# An antibody against a helical face of ribosomal protein uL22

How does an antibody grip a surface where greasy side chains lie among charged ones? Covering nonpolar groups is generally favourable, but a charge that loses its water needs a new partner. Large ribosomal subunit protein uL22 from Ehrlichia ruminantium poses this problem, with methionine and aromatic rings on a helix bordered by lysines and aspartates.

Target sequence: MSKVLVEAKGMGLRSTPYKLNLVADLIRGKPVSVAVMYLKFCKKKSARYISKVLKSAIANAQANYSVDVDNLYIKEVLVGKSFSLRRIHARARGKACRVYKHYGNVIIKLFERV

Starting antibody variable domains: VH: QVQLQESGPGLVKPSETLSLTCTVSGFSLSDYVLHWVRQAPGKGLEWLGVIIDPKFKEYNTPFTSRLTISVDTSKNQFSLKLSSVTAADTAVYYCARADFFYFSHWGQGTLVTVSS VL: EIVLTQSPDFQSVTPKEKVTITCRASQSIGYNLHWYQQKPDQSPKLLIKHASTLASGIPSRFSGSGSGTDFTLTINSLEAEDAATYYCQQDKGLPPTFGQGTKLEIK

In silico complex, binder last:
């Protein structure tokens, strides 16, 4: 019986939900100790965002429950769309084009297993 | 019970390839990551490298051209190959399970001697 | 690469006495410092994680302190079974690195 102990959220992260989810897949269902290792070696920008969210979840668990972090597991990593911003870039030969900036959300839920 | 067991030949000739296997029980390699660490006789500990499934390999700098680390999660086996060995590669070789990047569980170690 | 320097290299100690071993890092590593015990002909054994947290099953006579660059392992009342070599290890940077070791013998 693995009830969620804590969660942390990263909202409005400057990465697409697709890119965030690729990194999230590396850590789904893993012990927290292994997930931190995966994120440290992953060189994608999304790994830095997800690592920050994970560190927040770990800190929440330690602050509120005095748990041994070696007993923490990732229950869920939820990835969703936040918003997109339209931008205009100048191009060669005087043409402008539309560029979309995508933002995503990540929620990491942890549970303790003894 | 978490257990790690190194195995392989105890004697390897210079210039040949050293091959070792770590077999584990009490946990799944699909959920945990192992590292290789060695210790020359009478000397300290030296980290060799890690493979993080499936995309990421990190080897200590002196070994990048000679070291291959592999994992077979279906067989719970973790392997090391070190090519072009010399007497300087004589050491006890350990596989170790990391929590974060510290080593909470170690195998018993296997001595590999490089000698003619 | 982060270099860890231990002091002393060797110490001969009377049972029941307090023993202090130090580890100095070449740059700040926060609390990312761990201690291992290695008895003769055995594999290393984790004693202290994150500078000061006792690993599971380790007697309370062992303690760790410090942060940044200066760290200390303390054995409050030495037992005969504590004769071993002690290593510090950092995981702030890659590669993980170990100190050169401190050998502890019983008088």
């Amino acid at each position: 019986m693995s009830k969620v102990l804590v969660e942390a959220k990263g909202m409005g992260l400057r990465s697409t939900p697709y890119k965030l989810n690729l990194v999230a897949d590396l850590i789904r269902g893993k012990p927290v100790s292994v997930a931190v290792m995966y994120l440290k070696f992953c060189k994608k920008k999304s790994a830095r965002y997800i690592s920050k969210v994970l560190k927040s979840a770990i800190a929440n668990a330690q602050a509120n429950y005095s748990v041994d972090v070696d007993n923490l597991y990732i229950k869920e990593v939820l990835v969703g769309k936040s918003f997109s911003l339209r931008r205009i870039h100048a191009r060669a030969r005087g043409k402008a084009c539309r560029v979309y900036k995508h933002y995503g959300n990540v929620i990491i839920k942890l549970f303790e297993r003894v | 019970q978490v257990q790690l067991q190194e195995s392989g030949p105890g004697l390897v000739k210079p210039s040949e390839t050293l091959s070792l296997t770590c077999t584990v029980s009490g946990f799944s390699l699909s959920d945990y990551v192992l590292h290789w660490v060695r210790q020359a006789p009478g000397k300290g500990l030296e980290w060799l490298g890690v493979i993080i499934d499936p995309k990421f390999k990190e080897y200590n700098t002196p070994f990048t051209s000679r070291l291959t680390i592999s994992v077979d999660t279906s067989k719970n086996q973790f392997s090391l190959k070190l090519s072009s060995v010399t007497a300087a590669d004589t050491a006890v070789y350990y596989c170790a399970r990391a929590d974060f990047f510290y080593f909470s569980h170690w195998g018993q170690g296997t001595l590999v001697t490089v000698s003619s | 690469e982060i270099v860890l320097t231990q002091s002393p290299d060797f110490q001969s100690v009377t049972p029941k006495e307090k023993v202090t071993i130090t580890c100095r890092a070449s740059q700040s590593i926060g609390y990312n410092l761990h201690w291992y015990q290695q008895k003769p002909d055995q594999s290393p054994k984790l004693l202290i994680k994150h500078a000061s947290t006792l690993a599971s099953g380790i007697p309370s006579r062992f303690s760790g302190s410090g942060s940044g660059t200066d760290f200390t392992l303390t054995i409050n009342s030495l037992e005969a079974e504590d004769a071993a070599t002690y290593y510090c290890q950092q995981d702030k940077g890659l590669p993980p690195t170990f100190g050169q070791g401190t050998k502890l013998e019983i008088k």

Every structure and outcome here is computed, and none has been checked by experiment. Numbering is sequential along each chain. Antibody residues are marked heavy or light, and all others belong to the target. Each mutant is built from and compared with the template, the best design so far.

## The heavy-chain loops

Problem: Does the heavy Lys55→Arg + heavy Phe100→Leu mutant gain or lose affinity?

Solution: It loses a great deal of predicted affinity and is dropped. In CDR-H3, heavy Phe100 lies against Val32, Ser33, Val36 and Val69, while heavy Lys55 in CDR-H2 has no lasting contact. The mutant cannot be placed reliably on the target, so contacts cannot explain the loss, and neither mutation can be blamed alone.

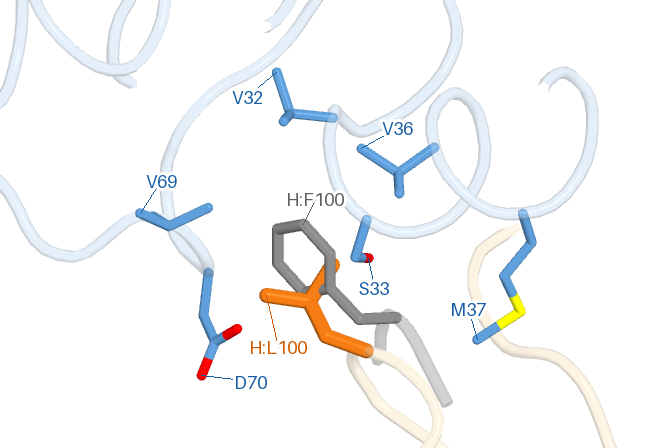
Heavy Phe100→Leu, with the old side chain gray, the new one orange, and target residues including Ser33, Val36 and Val69 blue. Only one of the repeated predictions is pictured each time, with dashes for its possible hydrogen bonds; the text counts only contacts that most of the models share.

Problem: Is heavy Asp31→Asn + heavy Tyr32→Phe + heavy Ile52→Ala an upgrade or a downgrade?

Solution: It is predicted to be a sideways move, and the template stays. In CDR-H1, heavy Asn31 settles against Pro31, but heavy Phe32 loses the hydrogen bond to Tyr73. Heavy Ala52 keeps Tyr38 and gives up Met37 and Phe41. New Tyr38 contacts from heavy Asp53 and heavy Phe56 may compensate.

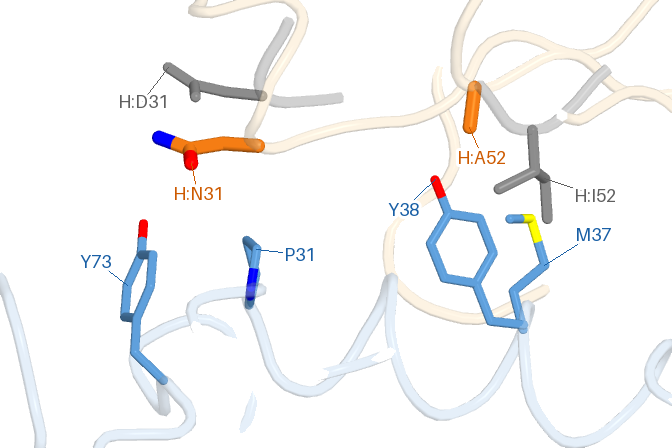
Heavy Ile52→Ala and heavy Asp31→Asn near target Pro31, Met37, Tyr38 and Tyr73, with the old binder overlaid on the new pose.

Problem: Does heavy Val33→Pro + heavy Glu58→Arg + heavy Phe101→Leu disrupt association with the target?

Solution: No, predicted association is promoted, and this becomes the template. Heavy Pro33 keeps the Met37 contact, and heavy Leu101 holds Met37 and Phe41 while releasing Lys40. Heavy Arg58 in CDR-H2 adds a hydrogen bond to the Phe41 backbone. Arginine can donate where glutamate cannot, which may help, though its share is not isolated.

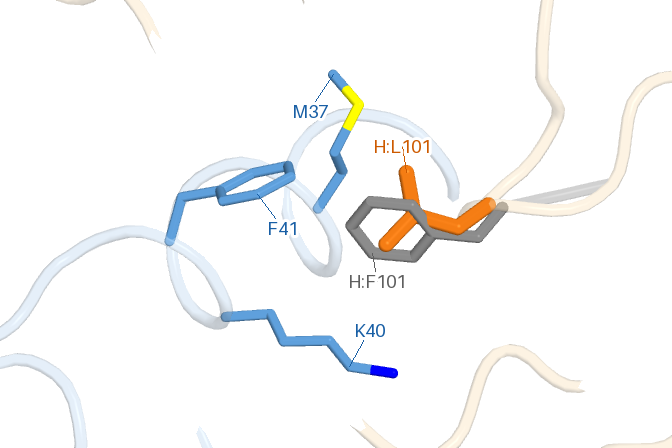
Heavy Phe101→Leu beside target Met37, Lys40 and Phe41.

Problem: Would the antibody bind better or worse after heavy Ile52→Val + heavy Arg58→Ile?

Solution: Worse, by prediction, so neither is kept. Heavy Val52 reaches Tyr38 but no longer Met37 or Phe41. Heavy Ile58 still touches Phe41, but its hydrocarbon side chain cannot make the hydrogen bond. Heavy Val50 also loses Phe41 and heavy Phe100 its backbone bond to Ser33, suggesting a wider loosening.

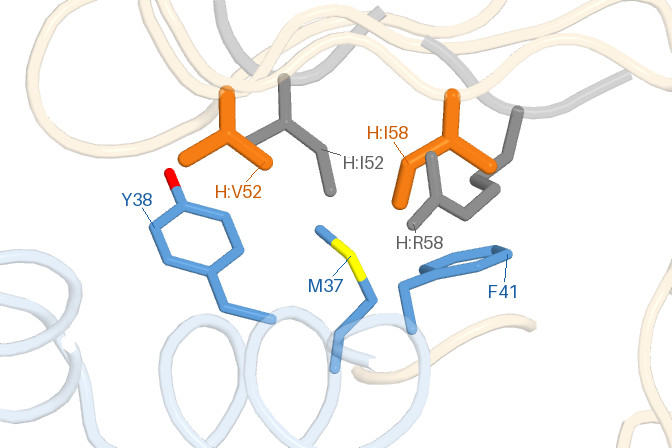
Heavy Ile52→Val and heavy Arg58→Ile with target Met37, Tyr38 and Phe41.

Problem: Is heavy Ser30→Arg an improvement over the template?

Solution: No, modelled binding is on par, and serine stays. A backbone hydrogen bond from this CDR-H1 position to Lys30 gives way to a glancing touch. Either that bond matters little, or a new contact between heavy Phe56 and Leu26 offsets it.

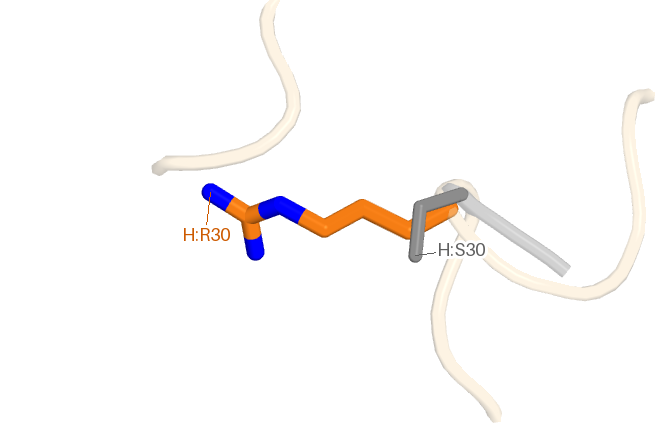
Heavy Ser30→Arg, with no target residue near enough to draw.

## Around target Lys40 and Asp70

Problem: Does the light Asn32→Glu mutant gain or lose affinity?

Solution: Neither; predicted affinity is unchanged, as is the template. The CDR-L1 asparagine only grazes Lys40, whereas glutamate forms a salt bridge with it. The cost of stripping water from both charges may cancel their attraction.

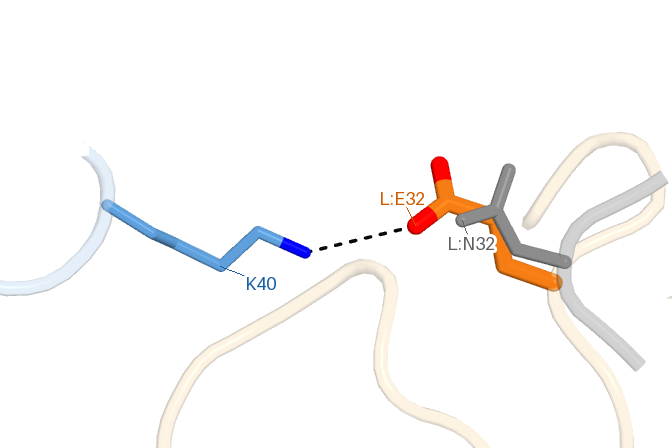
Light Asn32→Glu beside target Lys40.

Problem: For binding, is heavy Asp99→Thr an upgrade or a downgrade?

Solution: It is a predicted upgrade and becomes the template. Heavy Asp99 in CDR-H3 hydrogen-bonds to Ser33 but sits close to Asp70, another negative charge. Neutral threonine hydrogen-bonds to Asp70 instead. Turning repulsion into pairing probably explains the gain, despite a few contacts lost elsewhere.

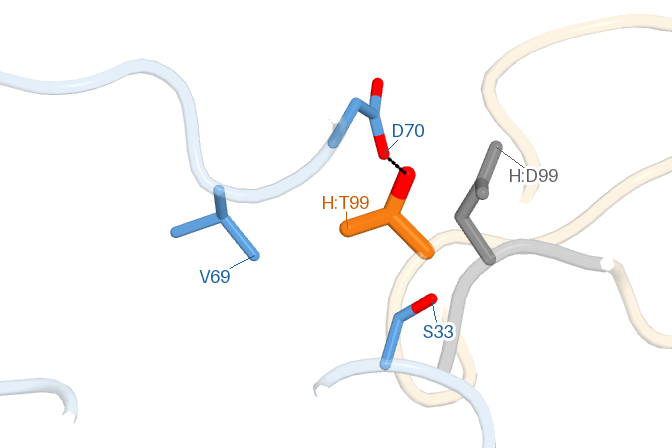
Heavy Asp99→Thr among target Ser33, Val69 and Asp70.

Problem: Does heavy Tyr32→Phe + heavy Ile52→Ala + light Asn32→Glu disrupt association?

Solution: No, computed association is promoted, and all three are carried forward. Heavy Phe32 rests against Asp70, giving up Pro31 and the hydrogen bonds to Tyr73 and the Asp70 backbone. Heavy Ala52 keeps Tyr38 but loses Met37, and light Glu32 pairs with Lys40. Each appears earlier in a neutral mutant, so the benefit may depend on their combination or on heavy Thr99, which now also presses against Asp70.

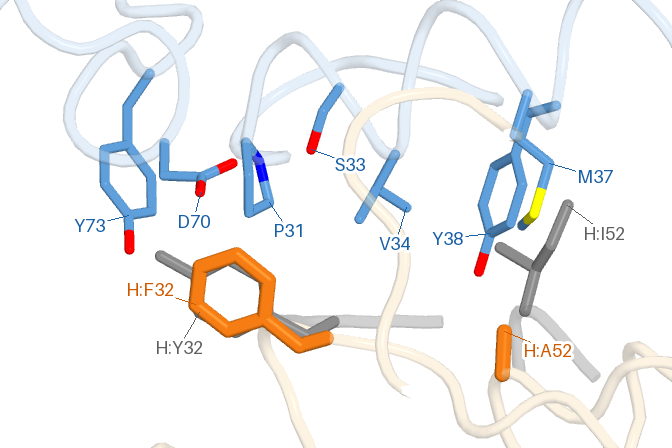
Heavy Tyr32→Phe and heavy Ile52→Ala with target residues including Pro31, Met37, Tyr38, Asp70 and Tyr73.

## The nonpolar patch

Problem: Would the antibody bind better or worse after heavy Phe100→Leu + light Pro96→Phe?

Solution: Better, in the model, and both join the template. Heavy Leu100 keeps Val69 and makes a backbone hydrogen bond to Ser33, but releases Val36 and Ile58. In CDR-L3, light Phe96 reaches Met37 and Phe41, where proline has no stable contact. This added nonpolar cover plausibly helps, though it is not tested alone. Heavy Leu100, part of an earlier large loss, is evidently acceptable in this setting.

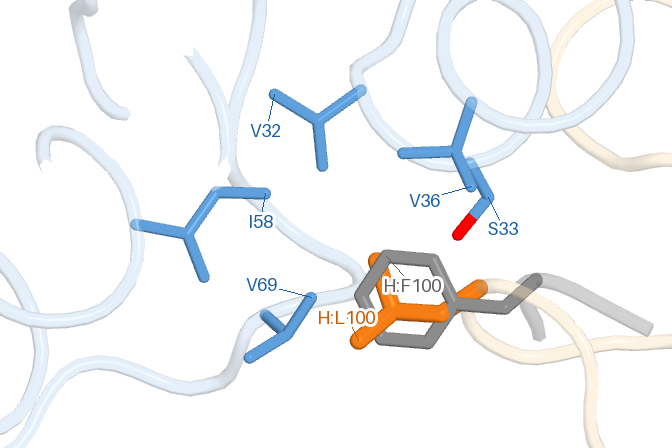
Heavy Phe100→Leu with target Val32, Ser33, Val36, Ile58 and Val69.

Problem: Does heavy Phe56→Gln improve on the template?

Solution: No, it is predicted to be on par and is not kept. Glutamine retains Tyr38 and Phe41 but loses Met37. Heavy Ala52 picks up both target rings, perhaps making up the difference.

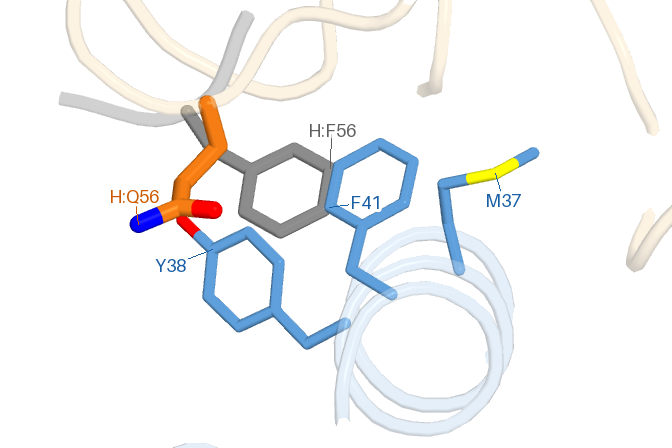
Heavy Phe56→Gln beside target Met37, Tyr38 and Phe41.

Problem: Does the heavy Phe56→Trp + light Leu94→Asp mutant gain or lose affinity?

Solution: Neither; expected affinity holds level, and the template stands. Tryptophan covers Met37, Tyr38 and Phe41 just as phenylalanine does, so its larger ring finds no new partner. Light Asp94 keeps Phe41 but loses Lys40, forming no salt bridge despite the opposite charge.

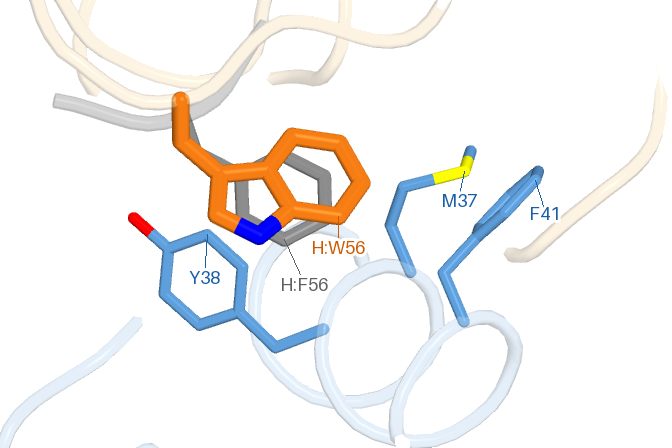
Heavy Phe56→Trp beside target Met37, Tyr38 and Phe41.

## The lysine border and the surrounding loops

Problem: Is light Glu32→Tyr an upgrade or a downgrade?

Solution: Neither, by prediction, so glutamate remains. In this template its salt bridge is with Lys55. Tyrosine hydrogen-bonds to that lysine and lies against it, apparently an even trade.

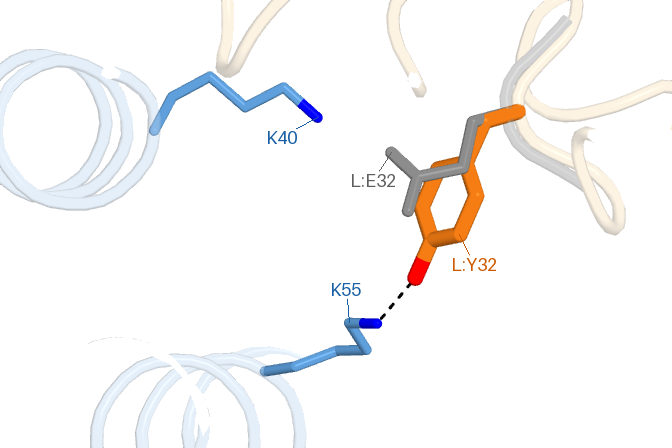
Light Glu32→Tyr with target Lys40 and Lys55.

Problem: Does heavy Arg58→Asn + heavy Leu101→Phe + light Glu32→Ala disrupt association?

Solution: No, modelled association is unaffected, and the template stays. Heavy Arg58 now simply rests on Phe41, as does asparagine. Heavy Phe101 meets Val36, Met37 and Lys40, as leucine does. Light Ala32 forfeits the Lys55 salt bridge, which suggests that the bridge is dispensable here.

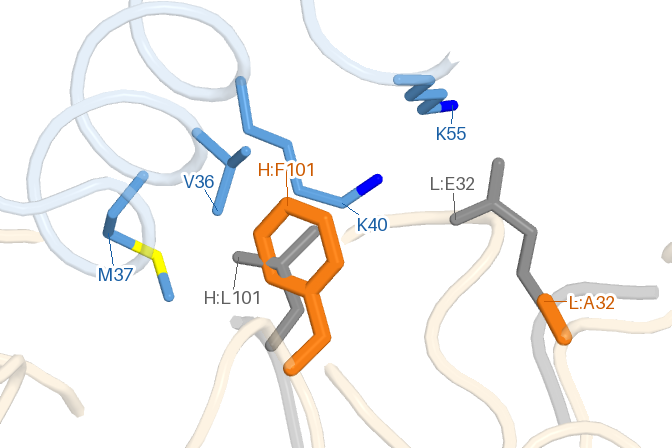
Heavy Leu101→Phe and light Glu32→Ala with target Val36, Met37, Lys40 and Lys55.

Problem: Would binding be better or worse after heavy Arg58→Ser + light Leu94→Ile?

Solution: It is expected to be similar, and neither is adopted. Heavy Ser58 still touches Phe41, and light Ile94, close to leucine in size and chemistry, keeps Lys40 and Phe41. The preserved contacts fit the level result.

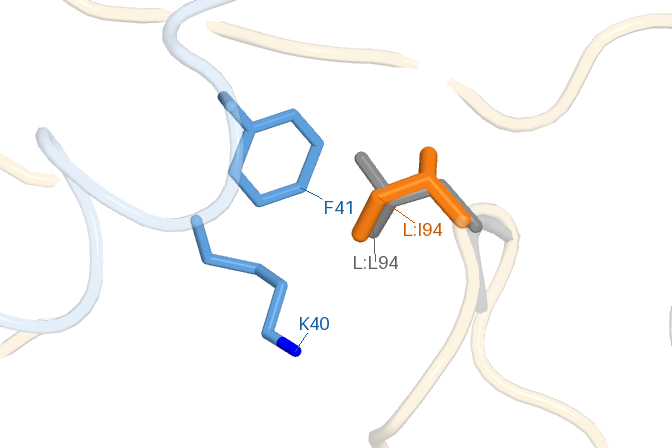
Light Leu94→Ile beside target Lys40 and Phe41.

Problem: Is heavy Asp31→Val + light Lys92→Asp an improvement over the template?

Solution: No, computed binding is on par, and the mutant is set aside. Heavy Val31 keeps Pro31 but loses Tyr73, hydrogen bond included. Light Asp92 preserves the bond to Lys40 despite the charge reversal, presumably because its backbone makes that bond.

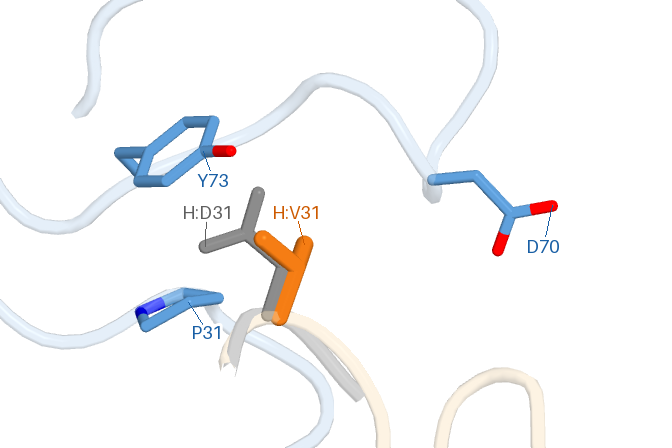
Heavy Asp31→Val near target Pro31, Asp70 and Tyr73.

Problem: Does the heavy Ala52→Asp + light Gly93→Arg mutant gain or lose affinity?

Solution: Neither is predicted, and the template stands. Heavy Ala52 only brushes Val34 and Met37, whereas aspartate contacts Val34 and hydrogen-bonds to Tyr38. Heavy Asp53 loses its own Tyr38 bond, so one aspartate seems to replace the other. Light Arg93 finds no regular partner where glycine grazes Lys40.

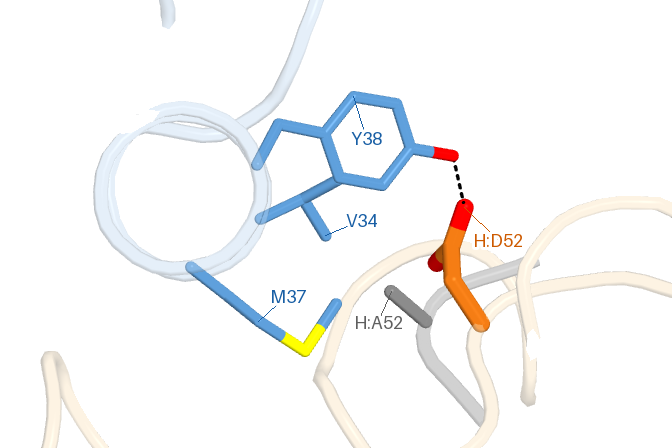
Heavy Ala52→Asp with target Val34, Met37 and Tyr38.

Problem: Is light Lys92→Arg an upgrade or a downgrade?

Solution: It is a sideways move in the model, and lysine stays. The backbone hydrogen bond to Lys40 persists, again suggesting that this side chain matters little.

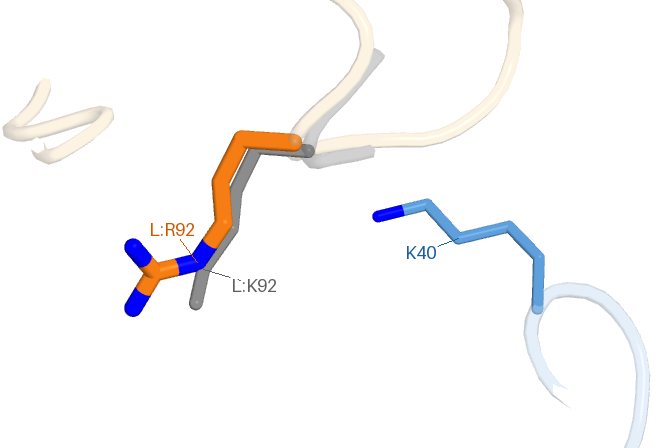
Light Lys92→Arg beside target Lys40.

Problem: Does heavy Val50→Tyr + heavy Ala52→Ile + heavy Thr99→Tyr disrupt association?

Solution: Yes, predicted association is severely disrupted, and the mutant is dropped. Heavy Tyr50 keeps Met37 but loses Phe41. Heavy Ile52 gains Met37 and Tyr38, and heavy Tyr99 swaps threonine's Asp70 bond for bonds to the Val69 and Asp70 backbone. Meanwhile heavy Phe32, heavy Asp53 and heavy Phe56 each lose a contact. Three larger side chains may crowd their neighbours out of place, though none is tested alone.

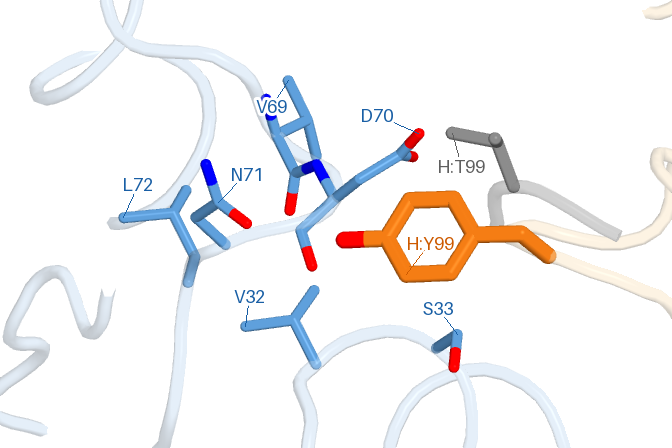
Heavy Thr99→Tyr among target residues including Ser33, Val69 and Asp70.

## The whole interface

The best design is the template formed by heavy Phe100→Leu + light Pro96→Phe. It also carries light Asn32→Glu and, on the heavy chain, Tyr32→Phe + Val33→Pro + Ile52→Ala + Glu58→Arg + Asp99→Thr + Phe101→Leu. Its interface is confidently modelled, and its predicted binding is far better than at the start.

Final sequence: VH: QVQLQESGPGLVKPSETLSLTCTVSGFSLSDFPLHWVRQAPGKGLEWLGVIADPKFKRYNTPFTSRLTISVDTSKNQFSLKLSSVTAADTAVYYCARATLLYFSHWGQGTLVTVSS VL: EIVLTQSPDFQSVTPKEKVTITCRASQSIGYELHWYQQKPDQSPKLLIKHASTLASGIPSRFSGSGSGTDFTLTINSLEAEDAATYYCQQDKGLPFTFGQGTKLEIK

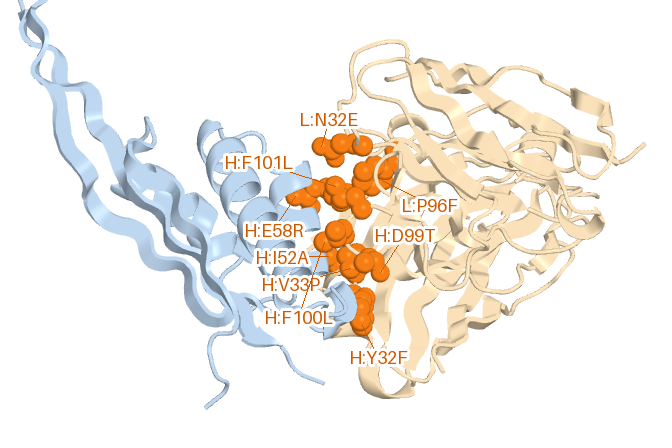
The final complex, with the target pale blue, the antibody pale orange and side chains that differ from the start as orange spheres.

The predictions favor nonpolar cover over Met37 and Phe41, supplied by heavy Val50, heavy Phe56 and light Phe96, with heavy Pro33 and heavy Leu101 also on Met37. Heavy Leu100 extends that cover to Val69. The clearest single preference is for a small, neutral hydrogen-bonding side chain at heavy 99, facing Asp70, which already has a salt-bridge partner in heavy Arg97.

The border is more permissive. Light Asp91 and light Lys92 hold Lys40 through backbone bonds, light 32 need not form a salt bridge, and heavy 56 accepts glutamine or tryptophan. Heavy 58 tolerates arginine, asparagine or serine.

The predictions disfavor a negative charge at heavy 99, valine at heavy 52 paired with isoleucine at heavy 58, and enlarging heavy 50, 52 and 99 together. Heavy Lys55→Arg + heavy Phe100→Leu also fares very poorly in the starting antibody, so leucine at heavy 100 is supported only in its later surroundings.